# Minibinder design against an RNA polymerase sigma-70 region 4 domain-containing protein

The target was an RNA polymerase sigma-70 region 4 domain-containing protein from Actinomycetota.

Target sequence: MQRRLTPKQVERLVDRYQGGATVYELADEFKCSRGTVSKKLKTAGVTLRRTPPTKKQIDEMVRLYESGLSLERTGERAGFTAHTVLKYLQGRGVRTRDTHGNAR

Starting binder sequence: MSADMLINLALGEIDDYTIEELESYIAMIEDYLRNRPLSARTKRRARNALRRLRRELREARAAAHQ

Co-folded model of the target and the binder:
């Protein structure tokens, strides 16, 4: 059974999250479930970050898209939505195709 | 952590806290009031939260001695 977090542990958990720690890292550090971490953050009023793609995952998105895959197909392969793929390709300066890039 | 976040946490499970948790949240909010620049609104929230937590603590202590 996991131990109940003390109020001071919860304060540190929130501070660590706001400093960049992931829910996965905090669950491991504080020996509680990821659900417990998320619940404490939500209760505090913290909006949970989406886990951003890693540099390696963005590189894979670029590779897949430039090989000819649509945004949707790239997303299916890389584990992200087409919208997310578009966002990160544009952030890298990759020019997207307007005719066949995504469902219009 | 902001004082508003601490207040949110303190009230979030107020019906389920142990005596030790209540004491800790009270002490933490008191420390924030003493040591942080807080808006008038946040000070009011903090004082209201302290009233509720102190009532819960009194009730929990009374129940533990029955």
């Amino acid at each position: 059974m996991q131990r109940r977090l003390t109020p001071k542990q919860v304060e540190r958990l929130v501070d660590r999250y706001q400093g960049g720690a992931t829910v996965y890292e905090l669950a491991d550090e504080f020996k509680c479930s990821r659900g417990t971490v998320s619940k404490k953050l939500k209760t505090a009023g913290v909006t949970l970050r989406r886990t951003p793609p890693t540099k390696k995952q963005i590189d894979e998105m670029v590779r897949l898209y430039e090989s000819g895959l649509s945004l949707e197909r790239t997303g299916e392969r890389a584990g992200f939505t087409a919208h997310t793929v578009l966002k990160y390709l544009q952030g890298r300066g990759v020019r997207t195709r307007d005719t066949h890039g995504n469902a219009r | 952590m902001s004082a508003d976040m601490l207040i949110n946490l303190a009230l979030g499970e107020i019906d389920d806290y142990t005596i030790e948790e209540l004491e800790s949240y009270i002490a933490m909010i008191e420390d924030y009031l003493r040591n942080r620049p807080l808006s008038a609104r946040t000070k009011r929230r903090a004082r209201n939260a302290l009233r509720r937590l102190r009532r819960e603590l009194r009730e929990a202590r009374a129940a533990a001695h029955q």

All structures and binding outcomes described here were predicted by computation, and none was measured.

Trial 1. The swaps p.Ser24Met and p.Met28Lys altered the binder's second helix, where Ser24 had rested on target Pro7 and Met28 had covered target Pro7, Lys8 and Glu11. The variant ranked far worse than the starting design, which remained the current lead. No reliable bound arrangement emerged. A bulkier residue at 24 or a positive charge beside target Lys8 could have been responsible, but the two effects could not be separated.

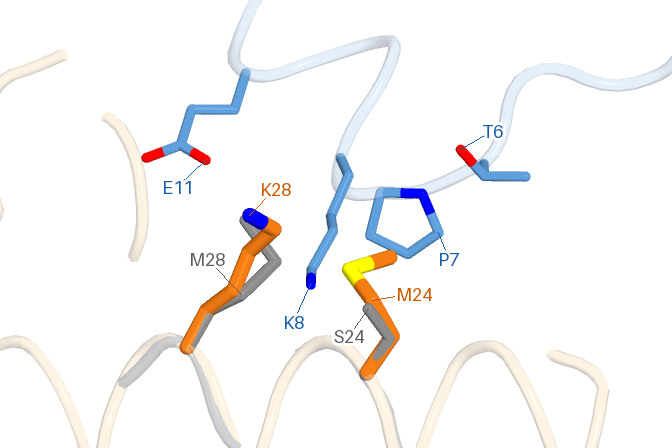
The swaps p.Ser24Met and p.Met28Lys, overlaid on the earlier pose near target Thr6, Pro7, Lys8 and Glu11, with old side chains gray, new ones orange and target residues blue. Dashes in these pictures mark polar contacts in a single prediction; the text follows the consensus of the predictions, so the two can differ.

Trial 2. Binder Tyr17, a loop residue that had only grazed target Arg4, was changed by p.Tyr17Asp. Predicted binding was much weaker than for the current lead, and the binder could not be placed with confidence. An acid near an arginine might have seemed a natural match, and so light a contact did not explain the loss. The tyrosine may have supported the binder's own loop.

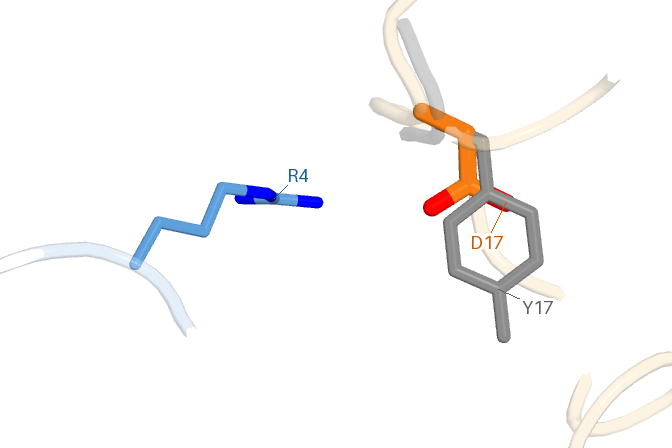
The swap p.Tyr17Asp, overlaid on the earlier pose beside target Arg4.

Trial 3. In the binder's first helix, p.Met5Gln was paired with p.Gly12Ala. Met5 had lain against target Gln18, Ala44 and Val46, while Gly12 had brushed target Thr43. This design ranked better and became the current lead, carrying both swaps forward. Gln5 gave up Val46, kept Ala44 and formed a hydrogen bond with Gln18. Ala12 still only brushed Thr43, and binder Glu13 gained a salt bridge to target Arg4. The new polar contacts may have helped, as may alanine's greater preference for a helix.

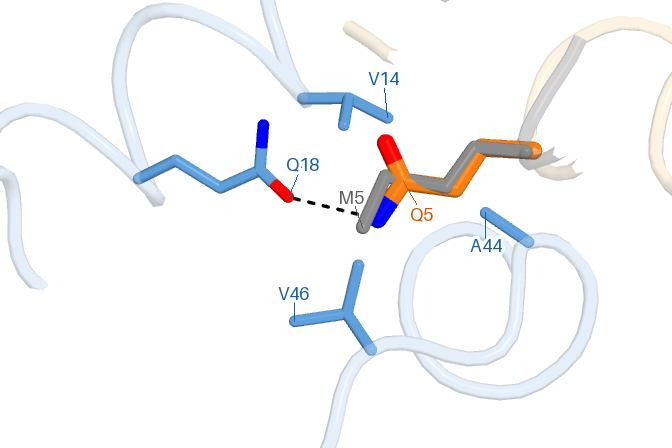
The swap p.Met5Gln among target Val14, Gln18, Ala44 and Val46.

Trial 4. Two binder loop residues changed through p.Tyr17Trp and p.Arg36Lys. Tyr17 had made glancing contact with target Arg4, and Arg36 with target Glu11. The pair underperformed the current lead by a wide margin in silico and gave no dependable complex. Both swaps preserved the broad chemical class, and the slight original contacts offered no explanation.

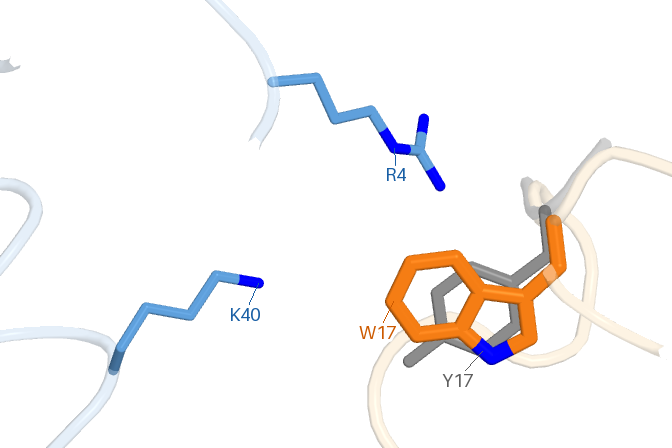
The swap p.Tyr17Trp with target Arg4 and Lys40.

Trial 5. The swap p.Glu13Gln removed the charge from a binder residue that had formed salt bridges with target Arg4 and Lys40. It was predicted to destabilize the complex relative to the current lead. Gln13 made a hydrogen bond to Lys40 in place of the two bridges. Since glutamine is nearly the same size as glutamate, the result suggested that this basic part of the target favored a negative charge.

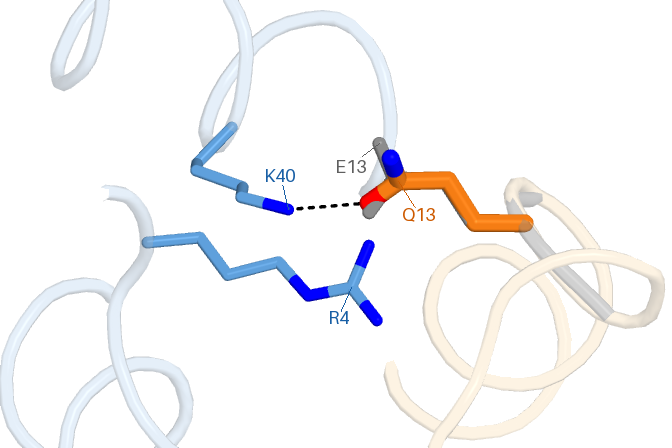
The swap p.Glu13Gln facing target Arg4 and Lys40.

Trial 6. Binder Met28, which had lain across target Pro7, Lys8 and Glu11, was changed alone by p.Met28Gln. The variant was a much poorer predicted binder than the current lead, with no trustworthy placement on the target. The proline ring and the carbon stems of the two charged residues probably suited a nonpolar partner, a reading that also fitted the lysine in trial 1.

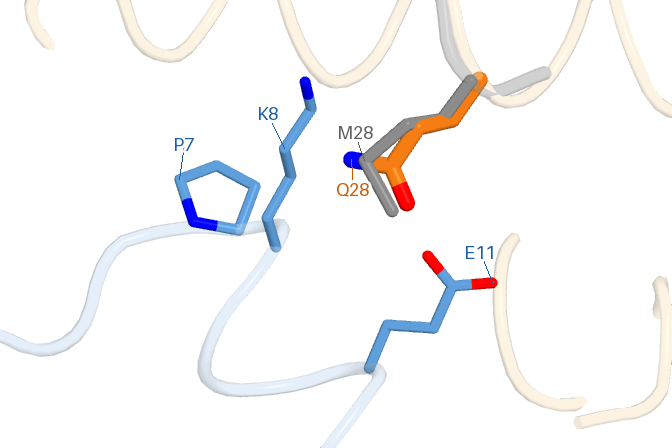
The swap p.Met28Gln beside target Pro7, Lys8 and Glu11.

Trial 7. This trial combined p.Met1Val with p.Leu9Pro. Binder Met1 had contacted target Glu11 and Val14 and made a backbone hydrogen bond to target Asp15. Binder Leu9 had nestled among target Val10, Thr43 and Ala44. The design ranked far below the current lead, and its binding mode was unresolved. Proline lacks the backbone amide hydrogen that a helix needs, so it plausibly distorted the first helix while removing a hydrophobic contact, although the valine could also have contributed.

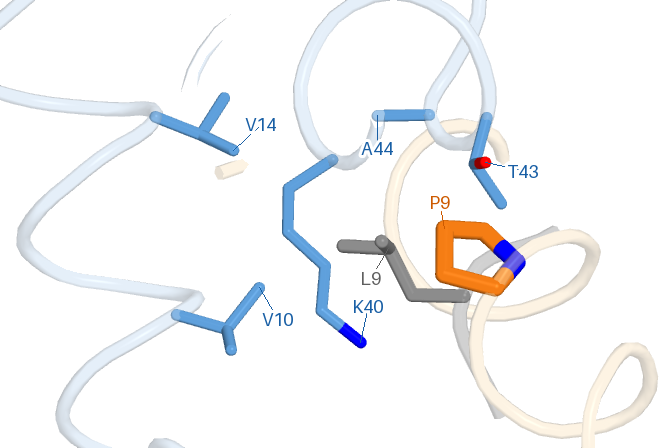
The swap p.Leu9Pro, overlaid on the earlier pose near target Val10, Val14, Lys40, Thr43 and Ala44.

Trial 8. Adjacent binder residues received p.Ala12Leu and p.Glu13Asp. Ala12 had just reached target Thr43, and Glu13 had bridged target Arg4 and Lys40. Predicted binding was far weaker than for the current lead, and no convincing complex formed. Aspartate kept the charge but may have been too short to reach its partners, or leucine may have crowded the space beside Thr43.

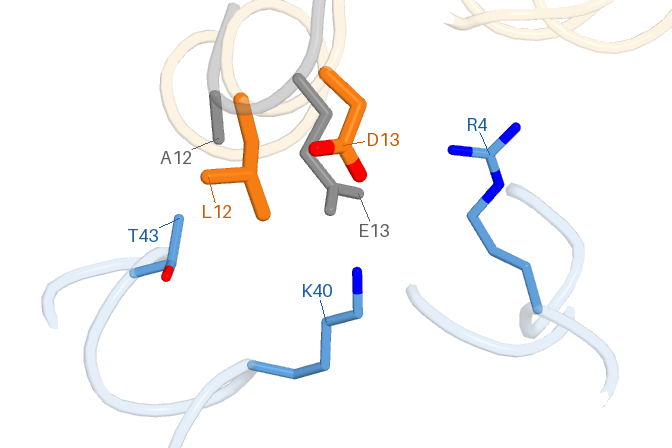
The swaps p.Ala12Leu and p.Glu13Asp with target Arg4, Lys40 and Thr43.

Trial 9. The swaps p.Gln5Arg and p.Tyr25Phe involved both of the binder's contacting helices. Gln5 had hydrogen-bonded to target Gln18 and touched target Ala44, while Tyr25 had leaned on target Pro7. Against the current lead, the variant underperformed severely in silico. Its position on the target was uncertain, so the contacts could not show whether the longer, charged arginine or the missing tyrosine hydroxyl mattered more.

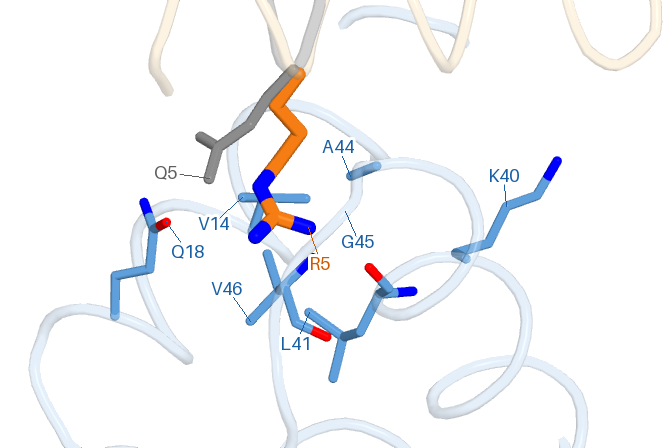
The swap p.Gln5Arg, overlaid on the earlier pose among target residues including Val14, Gln18, Lys40, Ala44 and Val46.

Trial 10. With p.Glu13Met, a nonpolar side chain replaced the binder acid that had paired with target Arg4 and Lys40. The design ranked far worse than the current lead and yielded no credible interface. Methionine could offer neither glutamate's charge nor a hydrogen bond as good as glutamine's, which may explain why the loss exceeded that in trial 5.

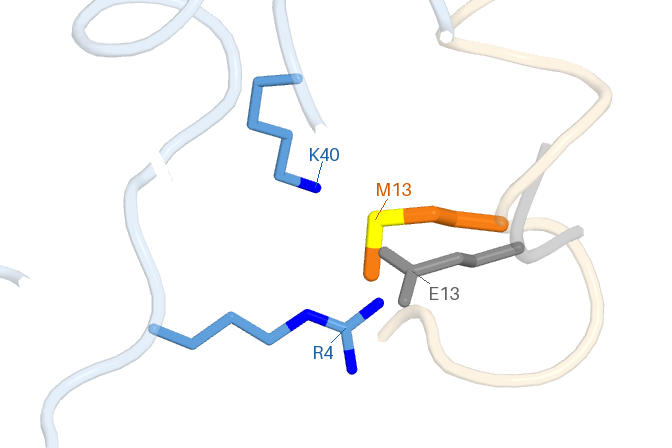
The swap p.Glu13Met, overlaid on the earlier pose beside target Arg4 and Lys40.

Trial 11. Here p.Met1Leu accompanied p.Glu13Asp. Binder Met1 had engaged target Glu11, Val14 and Asp15, and binder Glu13 had paired with target Arg4 and Lys40. Together the swaps were predicted to destabilize the complex greatly compared with the current lead, leaving no well-defined pose. Aspartate at 13 was common to this trial and trial 8, which strengthened the suspicion that side-chain length mattered, but it was never tested alone.

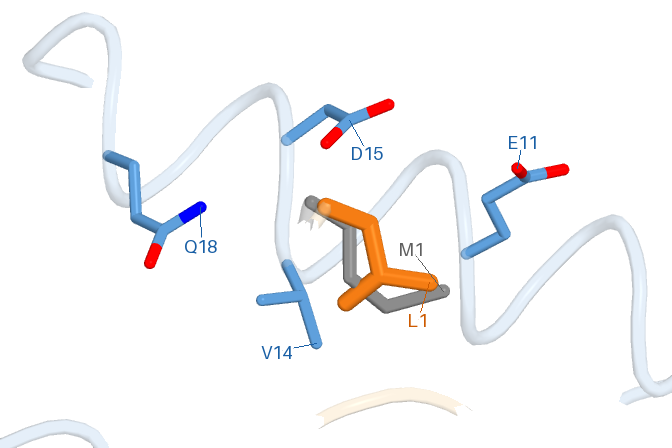
The swap p.Met1Leu near target Glu11, Val14, Asp15 and Gln18.

Trial 12. The swaps p.Asn8Leu and p.Glu21Trp made two polar binder positions hydrophobic. Asn8 had sat against target Ala44 and hydrogen-bonded to its backbone. Glu21 had formed a salt bridge with target Arg4 and touched target Pro7. The result was a far poorer predicted binder than the current lead. It adopted a different pose, in which Leu8 had no consistent contact and Trp21 only skimmed target Arg34 and Lys87. Losing one or both polar anchors probably removed the preference for the original site.

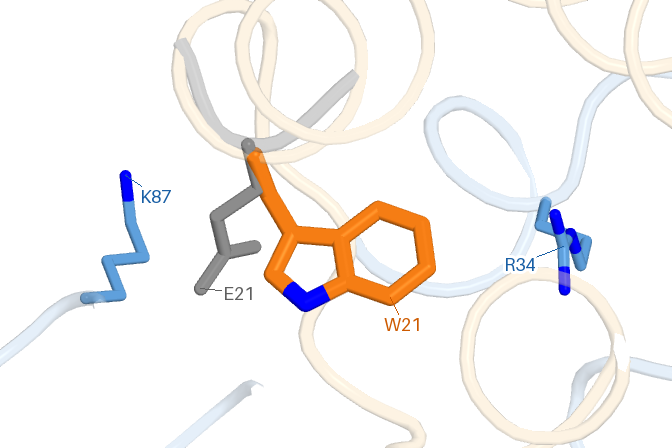
The swap p.Glu21Trp near target Arg34 and Lys87, with the earlier binder overlaid on the variant's pose.

Trial 13. The swap p.Asn8His was made together with p.Tyr17Asp. Binder Asn8 had bonded to the backbone of target Ala44, and binder Tyr17 had lightly touched target Arg4. The variant ranked much worse than the current lead and could not be reliably positioned. Because p.Tyr17Asp alone had produced a similar loss in trial 2, little could be learned about histidine at 8.

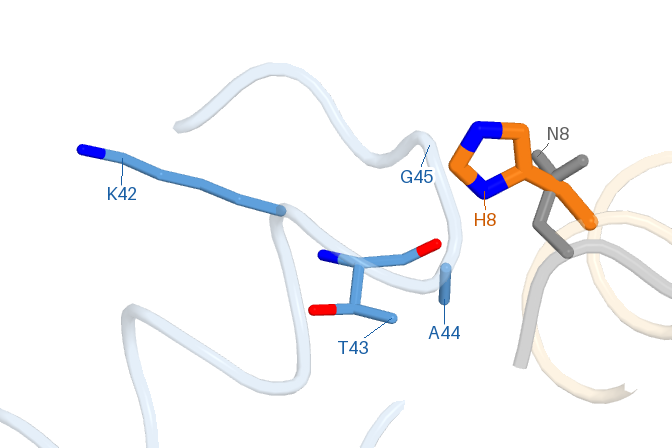
The swap p.Asn8His beside target Lys42, Thr43, Ala44 and Gly45.

Trial 14. This trial joined p.Glu21Asp and p.Glu59Ala. Binder Glu21 had bridged to target Arg4 and rested on target Pro7, whereas Glu59, in the binder's third helix, had no regular target contact. The design outperformed the current lead in silico and replaced it, so both swaps were kept. Asp21 preserved both interactions, Ala59 stayed off the interface, and binder Glu13 lost its bridge to Arg4. These contacts did not explain the gain. The shorter acid may have held Arg4 more favorably, or alanine may have steadied the third helix.

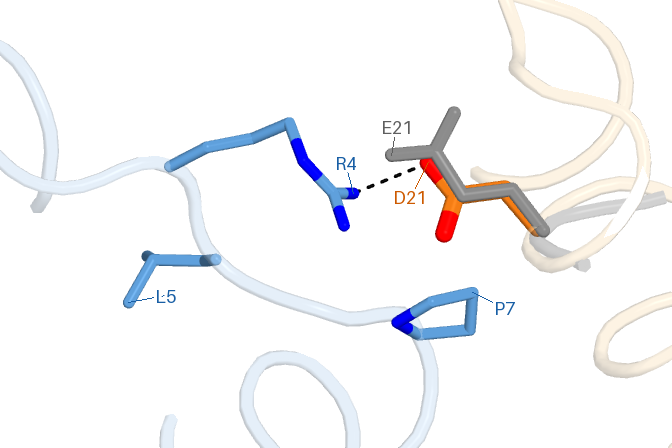
The swap p.Glu21Asp with target Arg4, Leu5 and Pro7.

Trial 15. The swap p.Met1Ala trimmed the binder's first residue, which had lain against target Glu11 and Val14 with a backbone hydrogen bond to target Asp15. Predicted binding was essentially unchanged, and the current lead kept its methionine. Ala1 lost the Glu11 contact but retained the other two, while binder Tyr32 settled against Glu11. The long side chain therefore seemed dispensable, perhaps because the backbone bond did not depend on it and Tyr32 partly compensated.

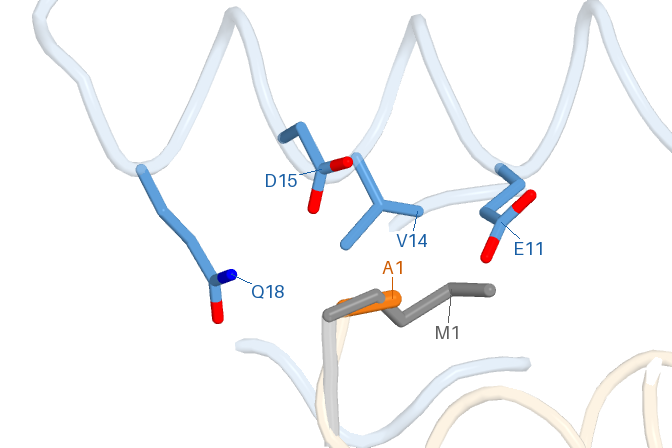
The swap p.Met1Ala near target Glu11, Val14, Asp15 and Gln18.

Trial 16. Binder Ser24, a small residue that had touched target Pro7, was enlarged by p.Ser24Tyr. The variant ranked far worse than the current lead. Tyr24 contacted target Pro7 and Lys8 and hydrogen-bonded to target Glu11, but binder Met28 lost its contacts with Pro7 and Lys8, and binder Tyr32 lost its hydrogen bond to Glu11. The ring apparently won its contacts by displacing better-placed neighbors, and similar crowding could have contributed in trial 1.

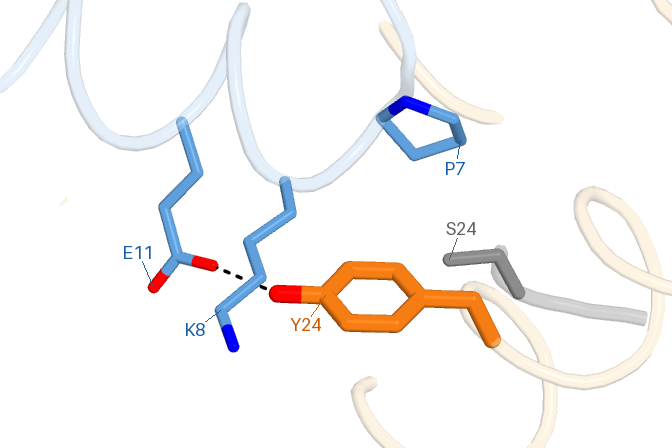
The swap p.Ser24Tyr beside target Pro7, Lys8 and Glu11.

Trial 17. The swaps p.Gln5Met and p.Asn8Leu removed two amides from the binder's first helix. Both had touched target Ala44, with Gln5 hydrogen-bonding to target Gln18 and Asn8 to the Ala44 backbone. Predicted binding was much weaker than for the current lead. Met5 lay against target Gln18, Ala44 and Val46 as at the start, while Leu8 only grazed target Thr43, Ala44 and Gly45. The loss of both hydrogen bonds was a likely cause, though neither swap was isolated.

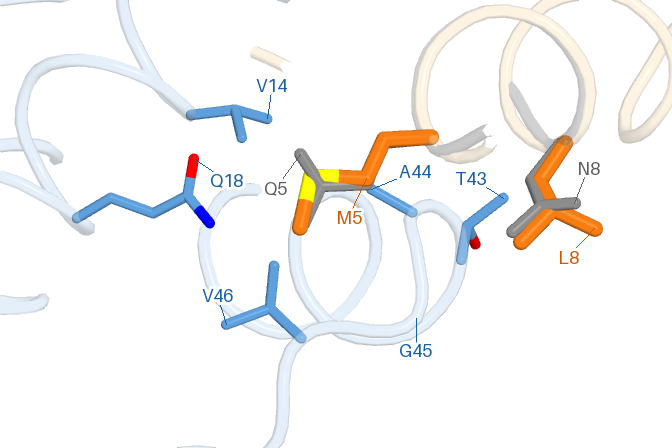
The swaps p.Gln5Met and p.Asn8Leu with target Val14, Gln18, Thr43, Ala44, Gly45 and Val46.

Trial 18. In the binder's third helix, p.Glu56Gln neutralized a residue that had made no consistent target contact. The swap was predicted to stabilize the complex, and the variant became the current lead. Gln56 also stayed clear of the target, so no direct contact accounted for the gain. An effect on the binder's own fold or overall charge was possible.

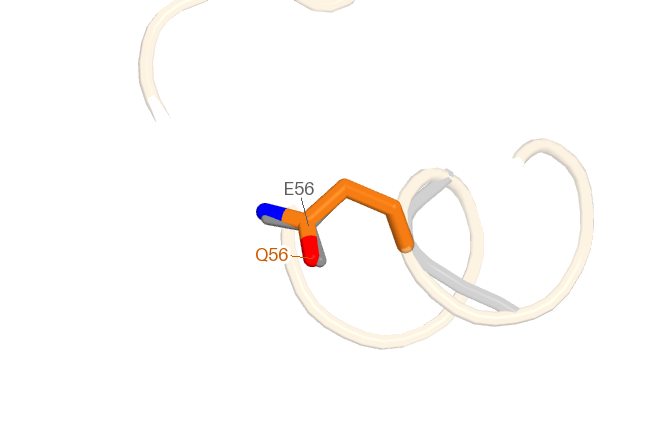
The swap p.Glu56Gln, with no target residue near enough to be drawn.

Trial 19. The swap p.Asn8Asp came with p.Asp21Pro. Binder Asn8 had hydrogen-bonded to the backbone of target Ala44, and binder Asp21 had bridged to target Arg4 while touching target Pro7. The variant was a poorer predicted binder than the current lead and was not kept. Asp8 made only faint contact with target Thr43 and Ala44, and Pro21 retained Pro7 but lost the salt bridge. Either change could have been costly, since aspartate lacks asparagine's hydrogen-bond donor and proline has no charge to offer an arginine.

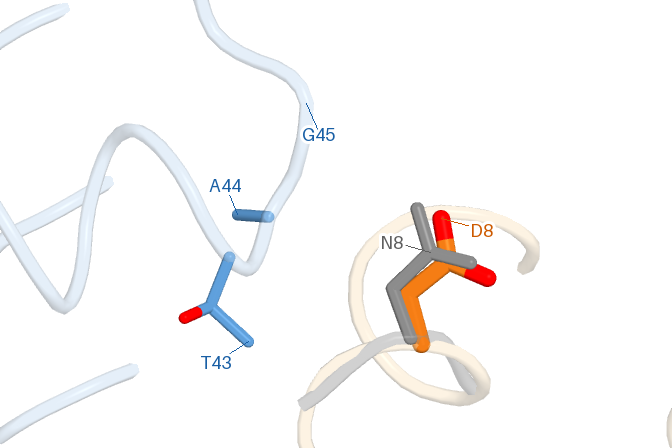
The swap p.Asn8Asp beside target Thr43, Ala44 and Gly45.

The best design overall came from trial 18. It carried p.Met5Gln, p.Gly12Ala, p.Glu21Asp, p.Glu56Gln and p.Glu59Ala, ranked far better than the starting design, and had a confidently predicted interface.

Final binder sequence: MSADQLINLALAEIDDYTIEDLESYIAMIEDYLRNRPLSARTKRRARNALRRLRRQLRAARAAAHQ

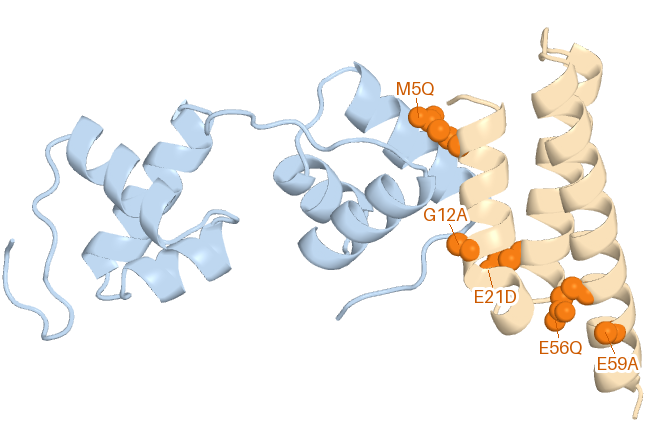
The whole final complex, with the target pale blue, the binder pale orange and the side chains that differ from the start as orange spheres.

The predictions favored a binder that met this target with two helices, combining nonpolar contacts with specific polar anchors. On the first helix, Leu9 sat among target Val10, Thr43 and Ala44, with amides at binder positions 5 and 8 hydrogen-bonding to target Gln18 and the Ala44 backbone. Two binder acids answered the target's positive charges: glutamate at 13 for Lys40, and an acid at 21, aspartate in the best design, for Arg4. On the second helix, a small Ser24, an aromatic Tyr25 and a nonpolar Met28 gathered around target Pro7, while Tyr32 hydrogen-bonded to target Glu11. Binder position 1 accepted alanine as well as methionine, and the best design had fewer acids on its third helix, away from the interface.

Single swaps in the binder argued most clearly against removing the charge at 13, placing a bulky ring at 24, making 28 polar or replacing Tyr17 with aspartate. Paired swaps cautioned, less conclusively, against shortening Glu13, replacing Asn8, losing the acid at 21 or putting proline inside the first helix.